# Designing a nanobody against a subtilase-like protein

The target is a subtilase-like protein from Mesangiospermae, possibly just one domain of it.

Target sequence: MAQKGTSTVGAGDEEARVHIVYTQPPEEEPEAYHVRTLTSVLGSEEAAREALIYSYSAAANGFSAKLTPKQVVDISNQPGVLQVTPSQNLQLH

Starting nanobody, numbered sequentially along the chain: QVQLVESGGGLVQAGGSLRLSCAASGAGFRILNMTWFRQAPGKEREFVAAVTMELGRTTYLPSVKGRFTISRDNAKNTVYLQMSSLKPEDTAVYYCGGLVLTESSGGYPDAYWGQGTQVTVSS

Backbone model:
Amino acid sequence: MAQKGTSTVGAGDEEARVHIVYTQPPEEEPEAYHVRTLTSVLGSEEAAREALIYSYSAAANGFSAKLTPKQVVDISNQPGVLQVTPSQNLQLH
Amino acid sequence: QVQLVESGGGLVQAGGSLRLSCAASGAGFRILNMTWFRQAPGKEREFVAAVTMELGRTTYLPSVKGRFTISRDNAKNTVYLQMSSLKPEDTAVYYCGGLVLTESSGGYPDAYWGQGTQVTVSS
């Protein structure tokens, strides 16, 4: 009955890498929404603002942030998040 | 450098249809998403529709859902907005925007947008 969510074994690489998080259009100021979404996953507004790189509002609904693999899973489950994609440079050589 | 160029606007009667295009051109870039937004005189800019280029995920302003359809053509770096059942309140300048990776992006995309195309819906 009380089967807790199976722990996600996060041992190993916890390095945060840049991701683009696409969201539904916000009903509030975009950056405030982005920080709030990150706070829900990172645990504090301070951590959220450290992770946030760019808040997009004119060309997209979404933001770029440094996220660990576990945080990517967690943020993908947040309401309003449509897609999370690792940021990629242009193909190198 | 990357340019986004809208086309397809014009004057149309209420109940009519228009198809807008947004084409990206330039060298050394990859478009990650495209967004349409609109702005009528004296009003704030309003999100209309967006699509992610890789997976084709779409979102719509509720008031246009069912009337407008966004689609993409990755081979041409182009996005379309098919507008049907147009109403006078759809009158606005329509802009496309996108997140674009370039060689100068430094690992995250930059935002680009076009200069807009006028849509006027008469009753």
């Amino acid at each position: 009955m009380a089967q807790k969510g199976t722990s996600t074994v996060g041992a190993g690489d916890e390095e945060a890498r840049v991701h683009i998080v696409y969201t539904q259009p916000p009903e509030e100021e975009p950056e405030a929404y982005h920080v709030r979404t990150l706070t829900s996953v990172l645990g504090s507004e301070e951590a959220a603002r450290e992770a946030l790189i760019y808040s997009y509002s004119a060309a997209a609904n979404g933001f770029s942030a440094k996220l660990t693999p576990k945080q990517v899973v967690d943020i993908s489950n947040q309401p309003g998040v449509l897609q999370v994609t690792p940021s990629q440079n242009l193909q190198l050589h | 450098q990357v340019q986004l160029v809208e086309s397809g606007g014009g004057l149309v009667q209420a109940g009519g249809s228009l198809r807008l295009s947004c084409a990206a051109s330039g060298a050394g870039f990859r478009i990650l998403n495209m967004t349409w937004f609109r702005q009528a005189p004296g009003k704030e800019r309003e999100f209309v529709a967006a699509v992610t280029m890789e997976l084709g995920r779409t979102t719509y302003l509720p008031s246009v859902k069912g009337r407008f359809t966004i689609s993409r053509d990755n081979a041409k770096n182009t996005v379309y907005l098919q507008m049907s059942s147009l109403k006078p309140e759809d009158t606005a300048v329509y802009y496309c925007g996108g997140l674009v990776l370039t060689e100068s992006s430094g690992g995250y995309p930059d935002a680009y947008w076009g200069q807009g195309t006028q849509v006027t819906v008469s009753s």

All structures and outcomes here are computed predictions, and none comes from a binding measurement.

## 1. Candidate P109R

In the binder's CDR3, P109 rests against target I20, and its backbone hydrogen-bonds to target Y56. With P109R, the modelled interface deteriorates sharply, so the starting design remains the running best. The candidate has no reliable docked position. A long, positively charged side chain may fit poorly beside these residues.

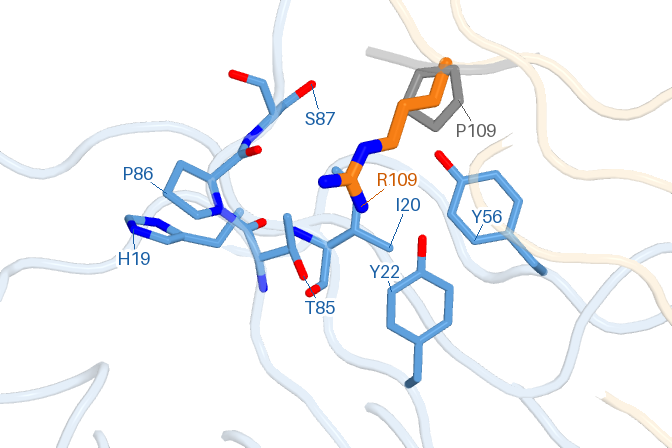
P109R is overlaid on the earlier pose near target I20, Y22 and Y56, with the old side chain gray, the new one orange and target residues blue. Throughout, dashed lines are the polar contacts of just the one model drawn; the description keeps to bonds found in a majority of the models.

## 2. Candidate L55N

L55, in CDR2, lies against target Q83. The L55N candidate is predicted to bind worse and is dropped. Its placement on the target becomes uncertain, perhaps because the smaller, polar asparagine cannot replace leucine's nonpolar contact.

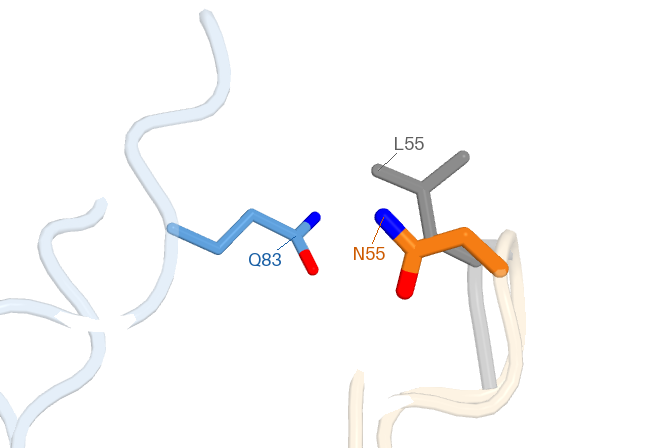
L55N is overlaid on the earlier pose beside target Q83.

## 3. Candidate G28S + Y108L

G28 in CDR1 has no consistent target contact, while Y108 in CDR3 packs against target V18 and I53. With G28S + Y108L, the modelled interface improves, and this becomes the running best. S28 grazes target L92 and H93, L108 lightly touches target V18, I53 and S64, and binder R30 now meets target H93. The loops may settle more comfortably, but neither mutation can be credited alone.

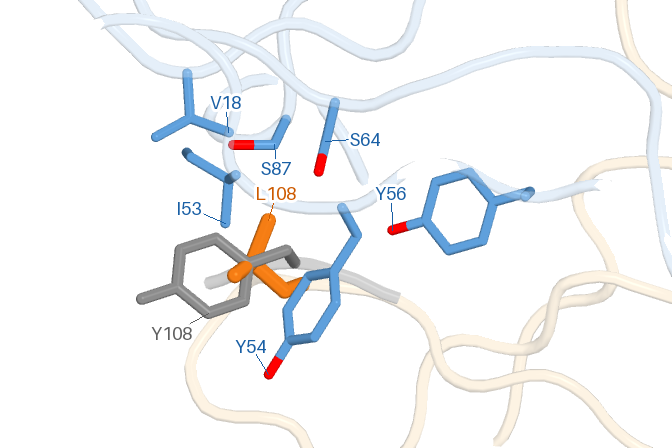
Y108L is shown with target V18, I53, Y56 and S64.

## 4. Candidate L32V

CDR1 residue L32 contacts target L90. Shortening it with L32V is computed to be unfavorable, and leucine stays. V32 touches target Y22 as well as L90, while binder R30 leaves target H93 for N89 and L90. Valine branches at its beta carbon, next to the backbone, which may strain the loop despite the added contacts.

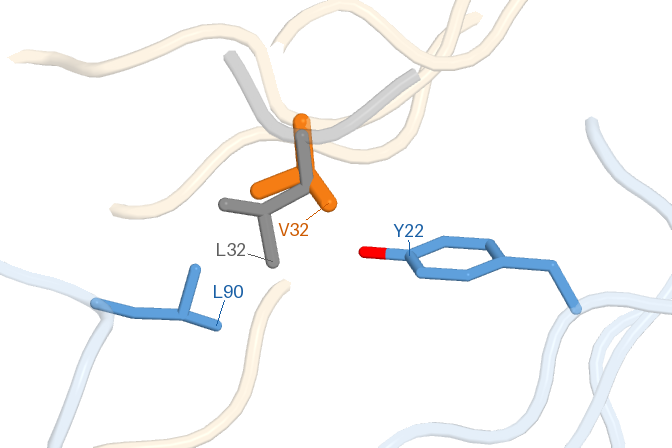
L32V is shown with target Y22 and L90.

## 5. Candidate G98I + L108T

Both mutations fall in CDR3, where G98 skims target A59 and L108 brushes target V18, I53 and S64. The pair is predicted to be damaging and is not kept. I98 gains no firmer hold on A59, and T108 packs against I53. Binder R30 and L101 lose target H93 and L92, respectively. This suggests a shift in the loops, which either mutation could cause.

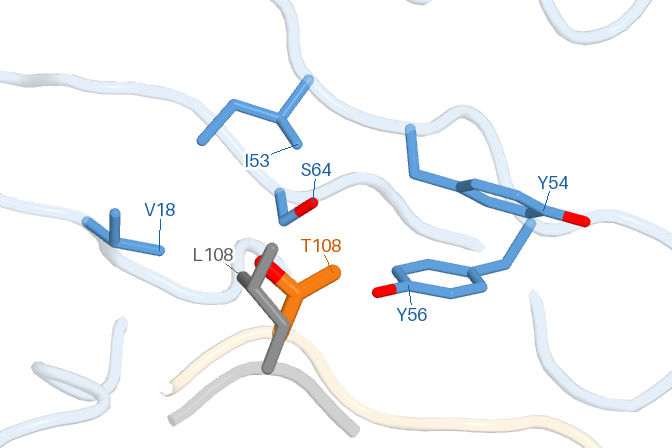
L108T is shown with target V18, I53 and S64.

## 6. Candidate L32I

L32I replaces the CDR1 leucine that touches target L90 with its isomer. The candidate is predicted to bind much worse, leaving the running best unchanged. I32 contacts target Y22 instead of L90, and new hydrogen bonds elsewhere do not compensate. Since isoleucine and valine are both beta-branched, shape probably matters more here than hydrophobicity alone.

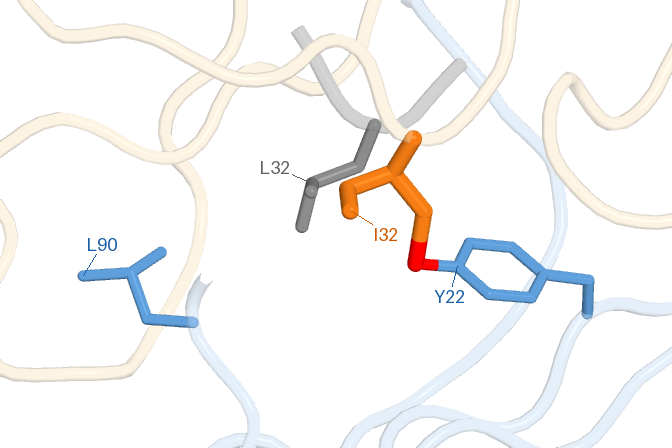
L32I is shown with target Y22 and L90.

## 7. Candidate N33Y

In CDR1, N33 sits against target Y22 and hydrogen-bonds to the backbone of target A59. With N33Y, the modelled interface improves greatly, giving a new running best. Y33 packs against target Y22, A60 and N61, and forms hydrogen bonds with N61 and the T23 backbone. Binder F37, T52 and P109 also gain packing on target A59, L82 and Y56, respectively. Tyrosine probably suits this site because its ring fills space while its hydroxyl can reach polar partners.

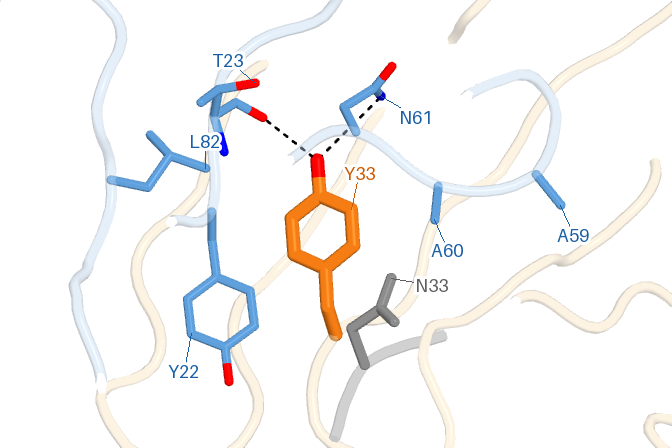
N33Y is shown with target Y22, T23, A60 and N61.

## 8. Candidate T52K

T52, in CDR2, nestles against target Y22, L82 and Q83 and hydrogen-bonds to Q83. T52K is computed to be strongly unfavorable and is discarded. No dependable binding arrangement emerges. Lysine is probably too long for a site where threonine supplies both compact packing and a hydroxyl.

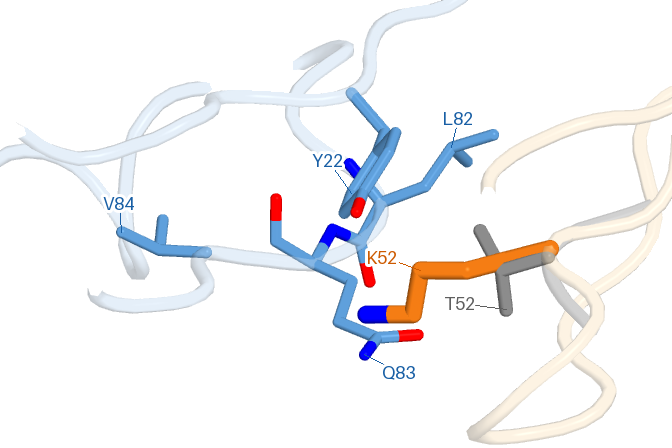
T52K is overlaid on the earlier pose among target Y22, L82 and Q83.

## 9. Candidate Y33I + L55I

Binder Y33 engages target Y22, T23, A60 and N61, while binder L55 touches target Q83. With Y33I + L55I, the modelled interface deteriorates severely, so both original residues stay. I55 still meets Q83, but I33 retains only Y22, and binder G98 loses a backbone hydrogen bond to target A59. Removing the tyrosine is the likelier cause, although the pair does not isolate it.

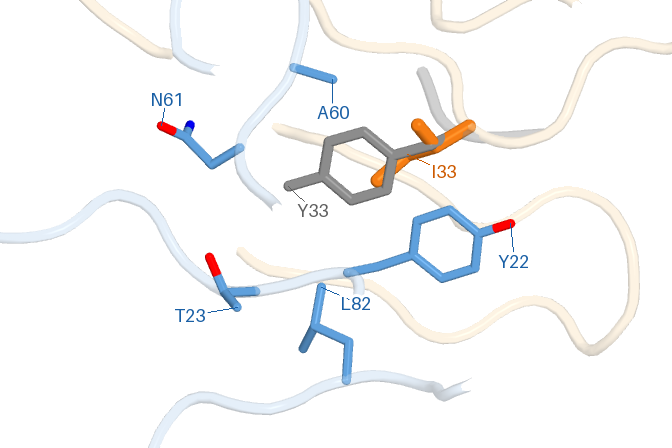
Y33I is shown with target Y22, T23, A60 and N61.

## 10. Candidate L108F

In the running best, CDR3 residue L108 makes light contact with target V18, I20, I53, Y56 and S64. L108F is predicted to bind worse and is set aside. F108 lies against target Y54, while binder Y33 loses its hydrogen bond to target N61 and binder P109 its packing on Y56. The rigid ring may nudge its neighbors out of place.

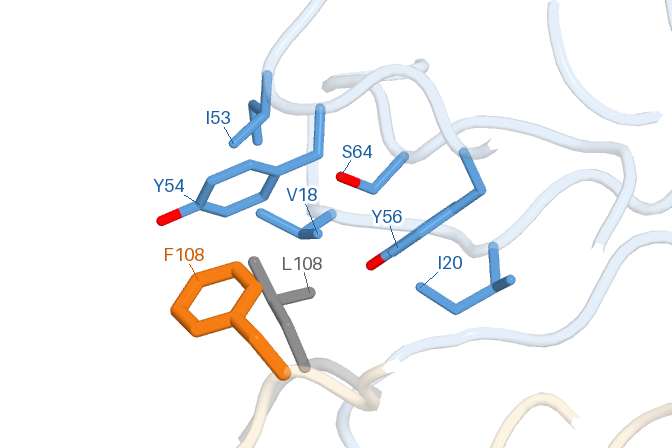
L108F is shown with target I20, I53, Y54 and Y56.

## 11. Candidate L32W

Binder L32 now touches both Y22 and L90 of the target. L32W is predicted to be tolerated, with no clear gain, so the running best keeps leucine. W32 holds those contacts and adds target T85 and N89, but the binder loses the G98 hydrogen bond to target A59 and the P109 packing on target Y56. There appears to be room for bulk, though gains and losses may cancel.

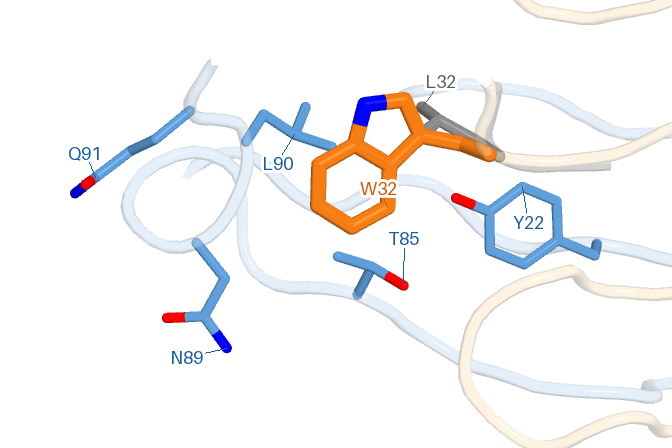
L32W is shown with target Y22, T85, N89 and L90.

## 12. Candidate G98A

G98 in CDR3 shares a backbone-to-backbone hydrogen bond with target A59. G98A is computed to be roughly neutral and is not carried forward. A98 only brushes A59, suggesting that a methyl group fits and that this hydrogen bond is dispensable.

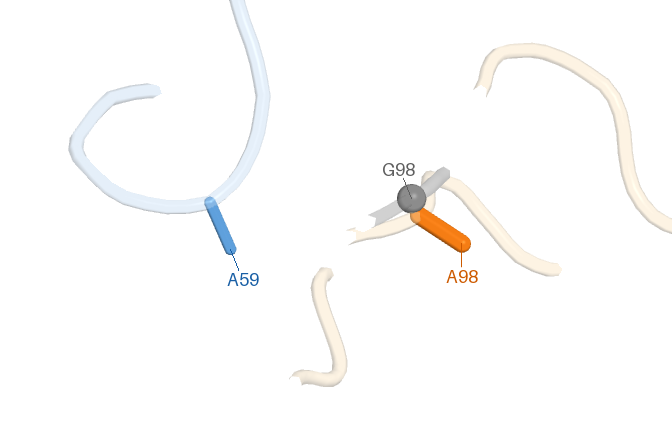
G98A is shown beside target A59.

## 13. Candidate P109D

Binder P109 packs against target I20 and Y56, with a backbone hydrogen bond to Y56. P109D is predicted to be advantageous and joins the running best. D109 has no persistent target contact, but binder L108 now packs against I20 and Y56, and binder R30 hydrogen-bonds to the target N89 backbone. Some contacts disappear, including the hydrogen bond from binder Y33 to target N61. Replacing proline may let CDR3 rearrange, though the result with arginine suggests that the size or charge of the replacement matters.

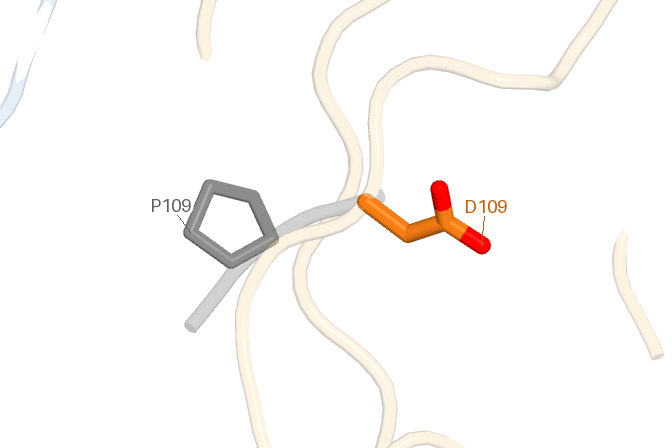
P109D is shown with the old binder overlaid on the new pose, with no target residue near enough to draw.

## 14. Candidate Y33K

Binder Y33 still packs against target Y22, A60 and N61 and hydrogen-bonds to the T23 backbone. Y33K is predicted to bind far worse, and tyrosine is retained. K33 touches Y22 and bonds to the backbones of T23 and N61, but the packing on A60 and N61 is gone. Hydrogen bonds apparently cannot stand in for the broad aromatic ring.

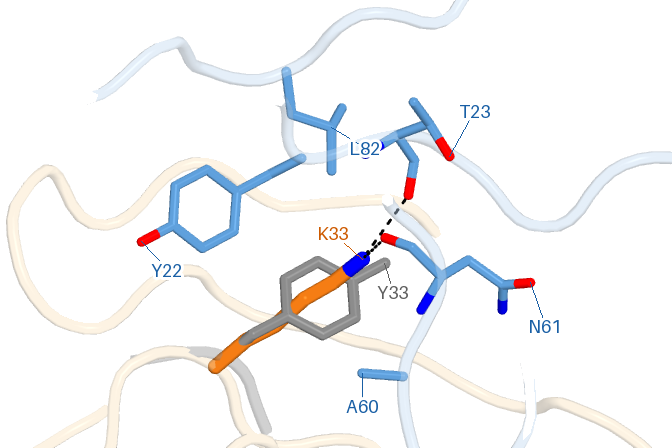
Y33K is shown with target Y22, T23, A60 and N61.

## 15. Candidate G97L

At the base of CDR3, G97 just reaches target A59. G97L is predicted to be highly damaging and is rejected. L97 packs against A59, but binder F37 loses that same partner, and binder L32 and T52 lose target Y22 and L82, respectively. The added bulk may wedge the surfaces apart.

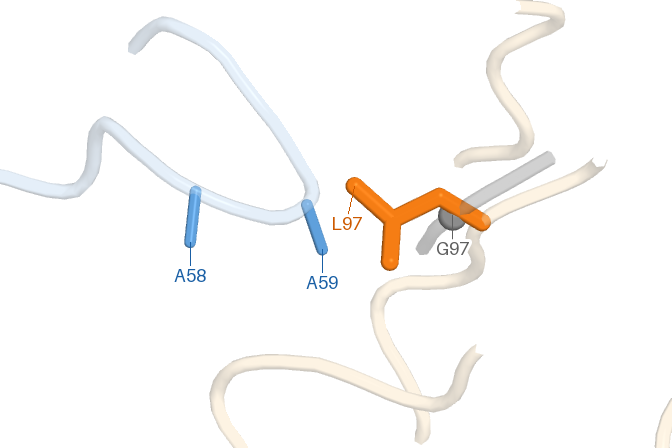
G97L is shown with target A58 and A59.

## 16. Candidate T52I + G98V

Binder T52 contacts target Y22, L82 and Q83, hydrogen-bonding to the last, while binder G98 grazes target A59. Under T52I + G98V, the modelled interface deteriorates, and the running best stands. I52 keeps Y22 and Q83 but loses L82 and the hydrogen bond, and V98 still only grazes A59. Binder Y33 trades its hydrogen bond to target T23 for one to N61. The missing hydroxyl at 52 or the bulk at 98 could be responsible.

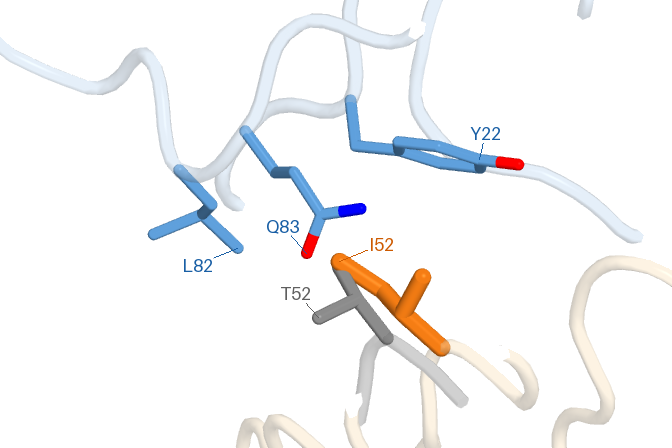
T52I is shown with target Y22, L82 and Q83.

## 17. Candidate L32I + G98L

Binder L32 lies against target Y22 and L90, and binder G98 lightly touches target A59. L32I + G98L is computed to be very unfavorable and is not adopted. Both positions keep their partners, yet binder Y33 loses target N61, and binder T52 and R57 lose packing on target L82. L32I alone was strongly unfavorable in an earlier background, so the part played by G98L is unclear.

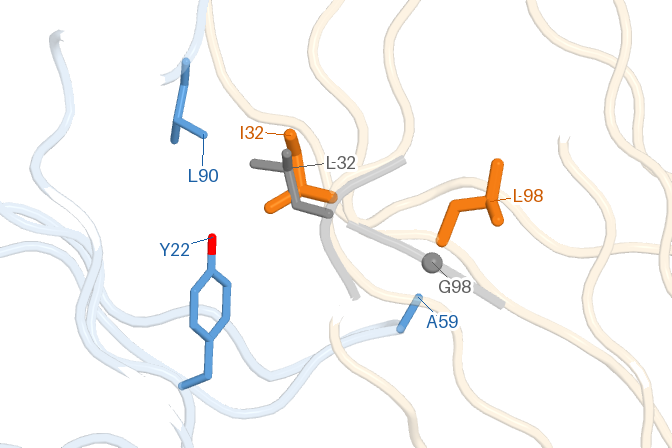
L32I + G98L is shown with target Y22, A59 and L90.

## The best design and what the target favors

The best design is candidate 13, which carries G28S + N33Y + Y108L + P109D. Its interface is modelled with confidence, and it is predicted to bind far better than the starting nanobody.

Final sequence: QVQLVESGGGLVQAGGSLRLSCAASGASFRILYMTWFRQAPGKEREFVAAVTMELGRTTYLPSVKGRFTISRDNAKNTVYLQMSSLKPEDTAVYYCGGLVLTESSGGLDDAYWGQGTQVTVSS

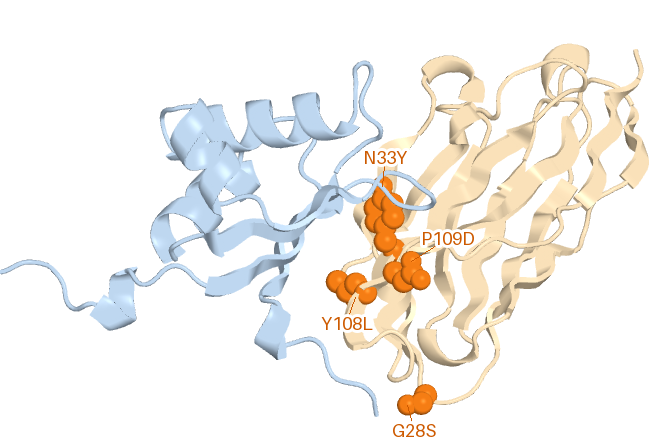
The final complex shows the target in pale blue and the binder in pale orange, with side chains that differ from the start as orange spheres.

The predictions favor a binder that surrounds target Y22 and grips the neighboring S57–N61 loop. Tyrosine at binder position 33 is the clearest preference, combining ring packing on Y22, A60 and N61 with a hydrogen bond to the T23 backbone. Binder D110 hydrogen-bonds along the target backbone from S57 to A60, while framework F37 and W113 pack against the same loop, though none of these three was varied.

At target L82 and Q83, the predictions favor a small hydroxyl-bearing threonine at binder position 52, with a nonpolar leucine at 55. Near target Y22 and L90, binder position 32 accepts leucine or tryptophan. In CDR3, leucine at 108 covers target I20, Y56 and L90, and aspartate at 109 seems to help indirectly. Glycine suits 97, and either glycine or alanine suits 98.

The predictions argue against beta-branched residues at binder position 32, lysine at 33 or 52, asparagine at 55, bulk at 97, phenylalanine at 108 and arginine at 109. Larger residues at 98 are suspect, although they appear only alongside other mutations. Throughout, a new contact seems worthwhile only when it costs little in the surrounding interface.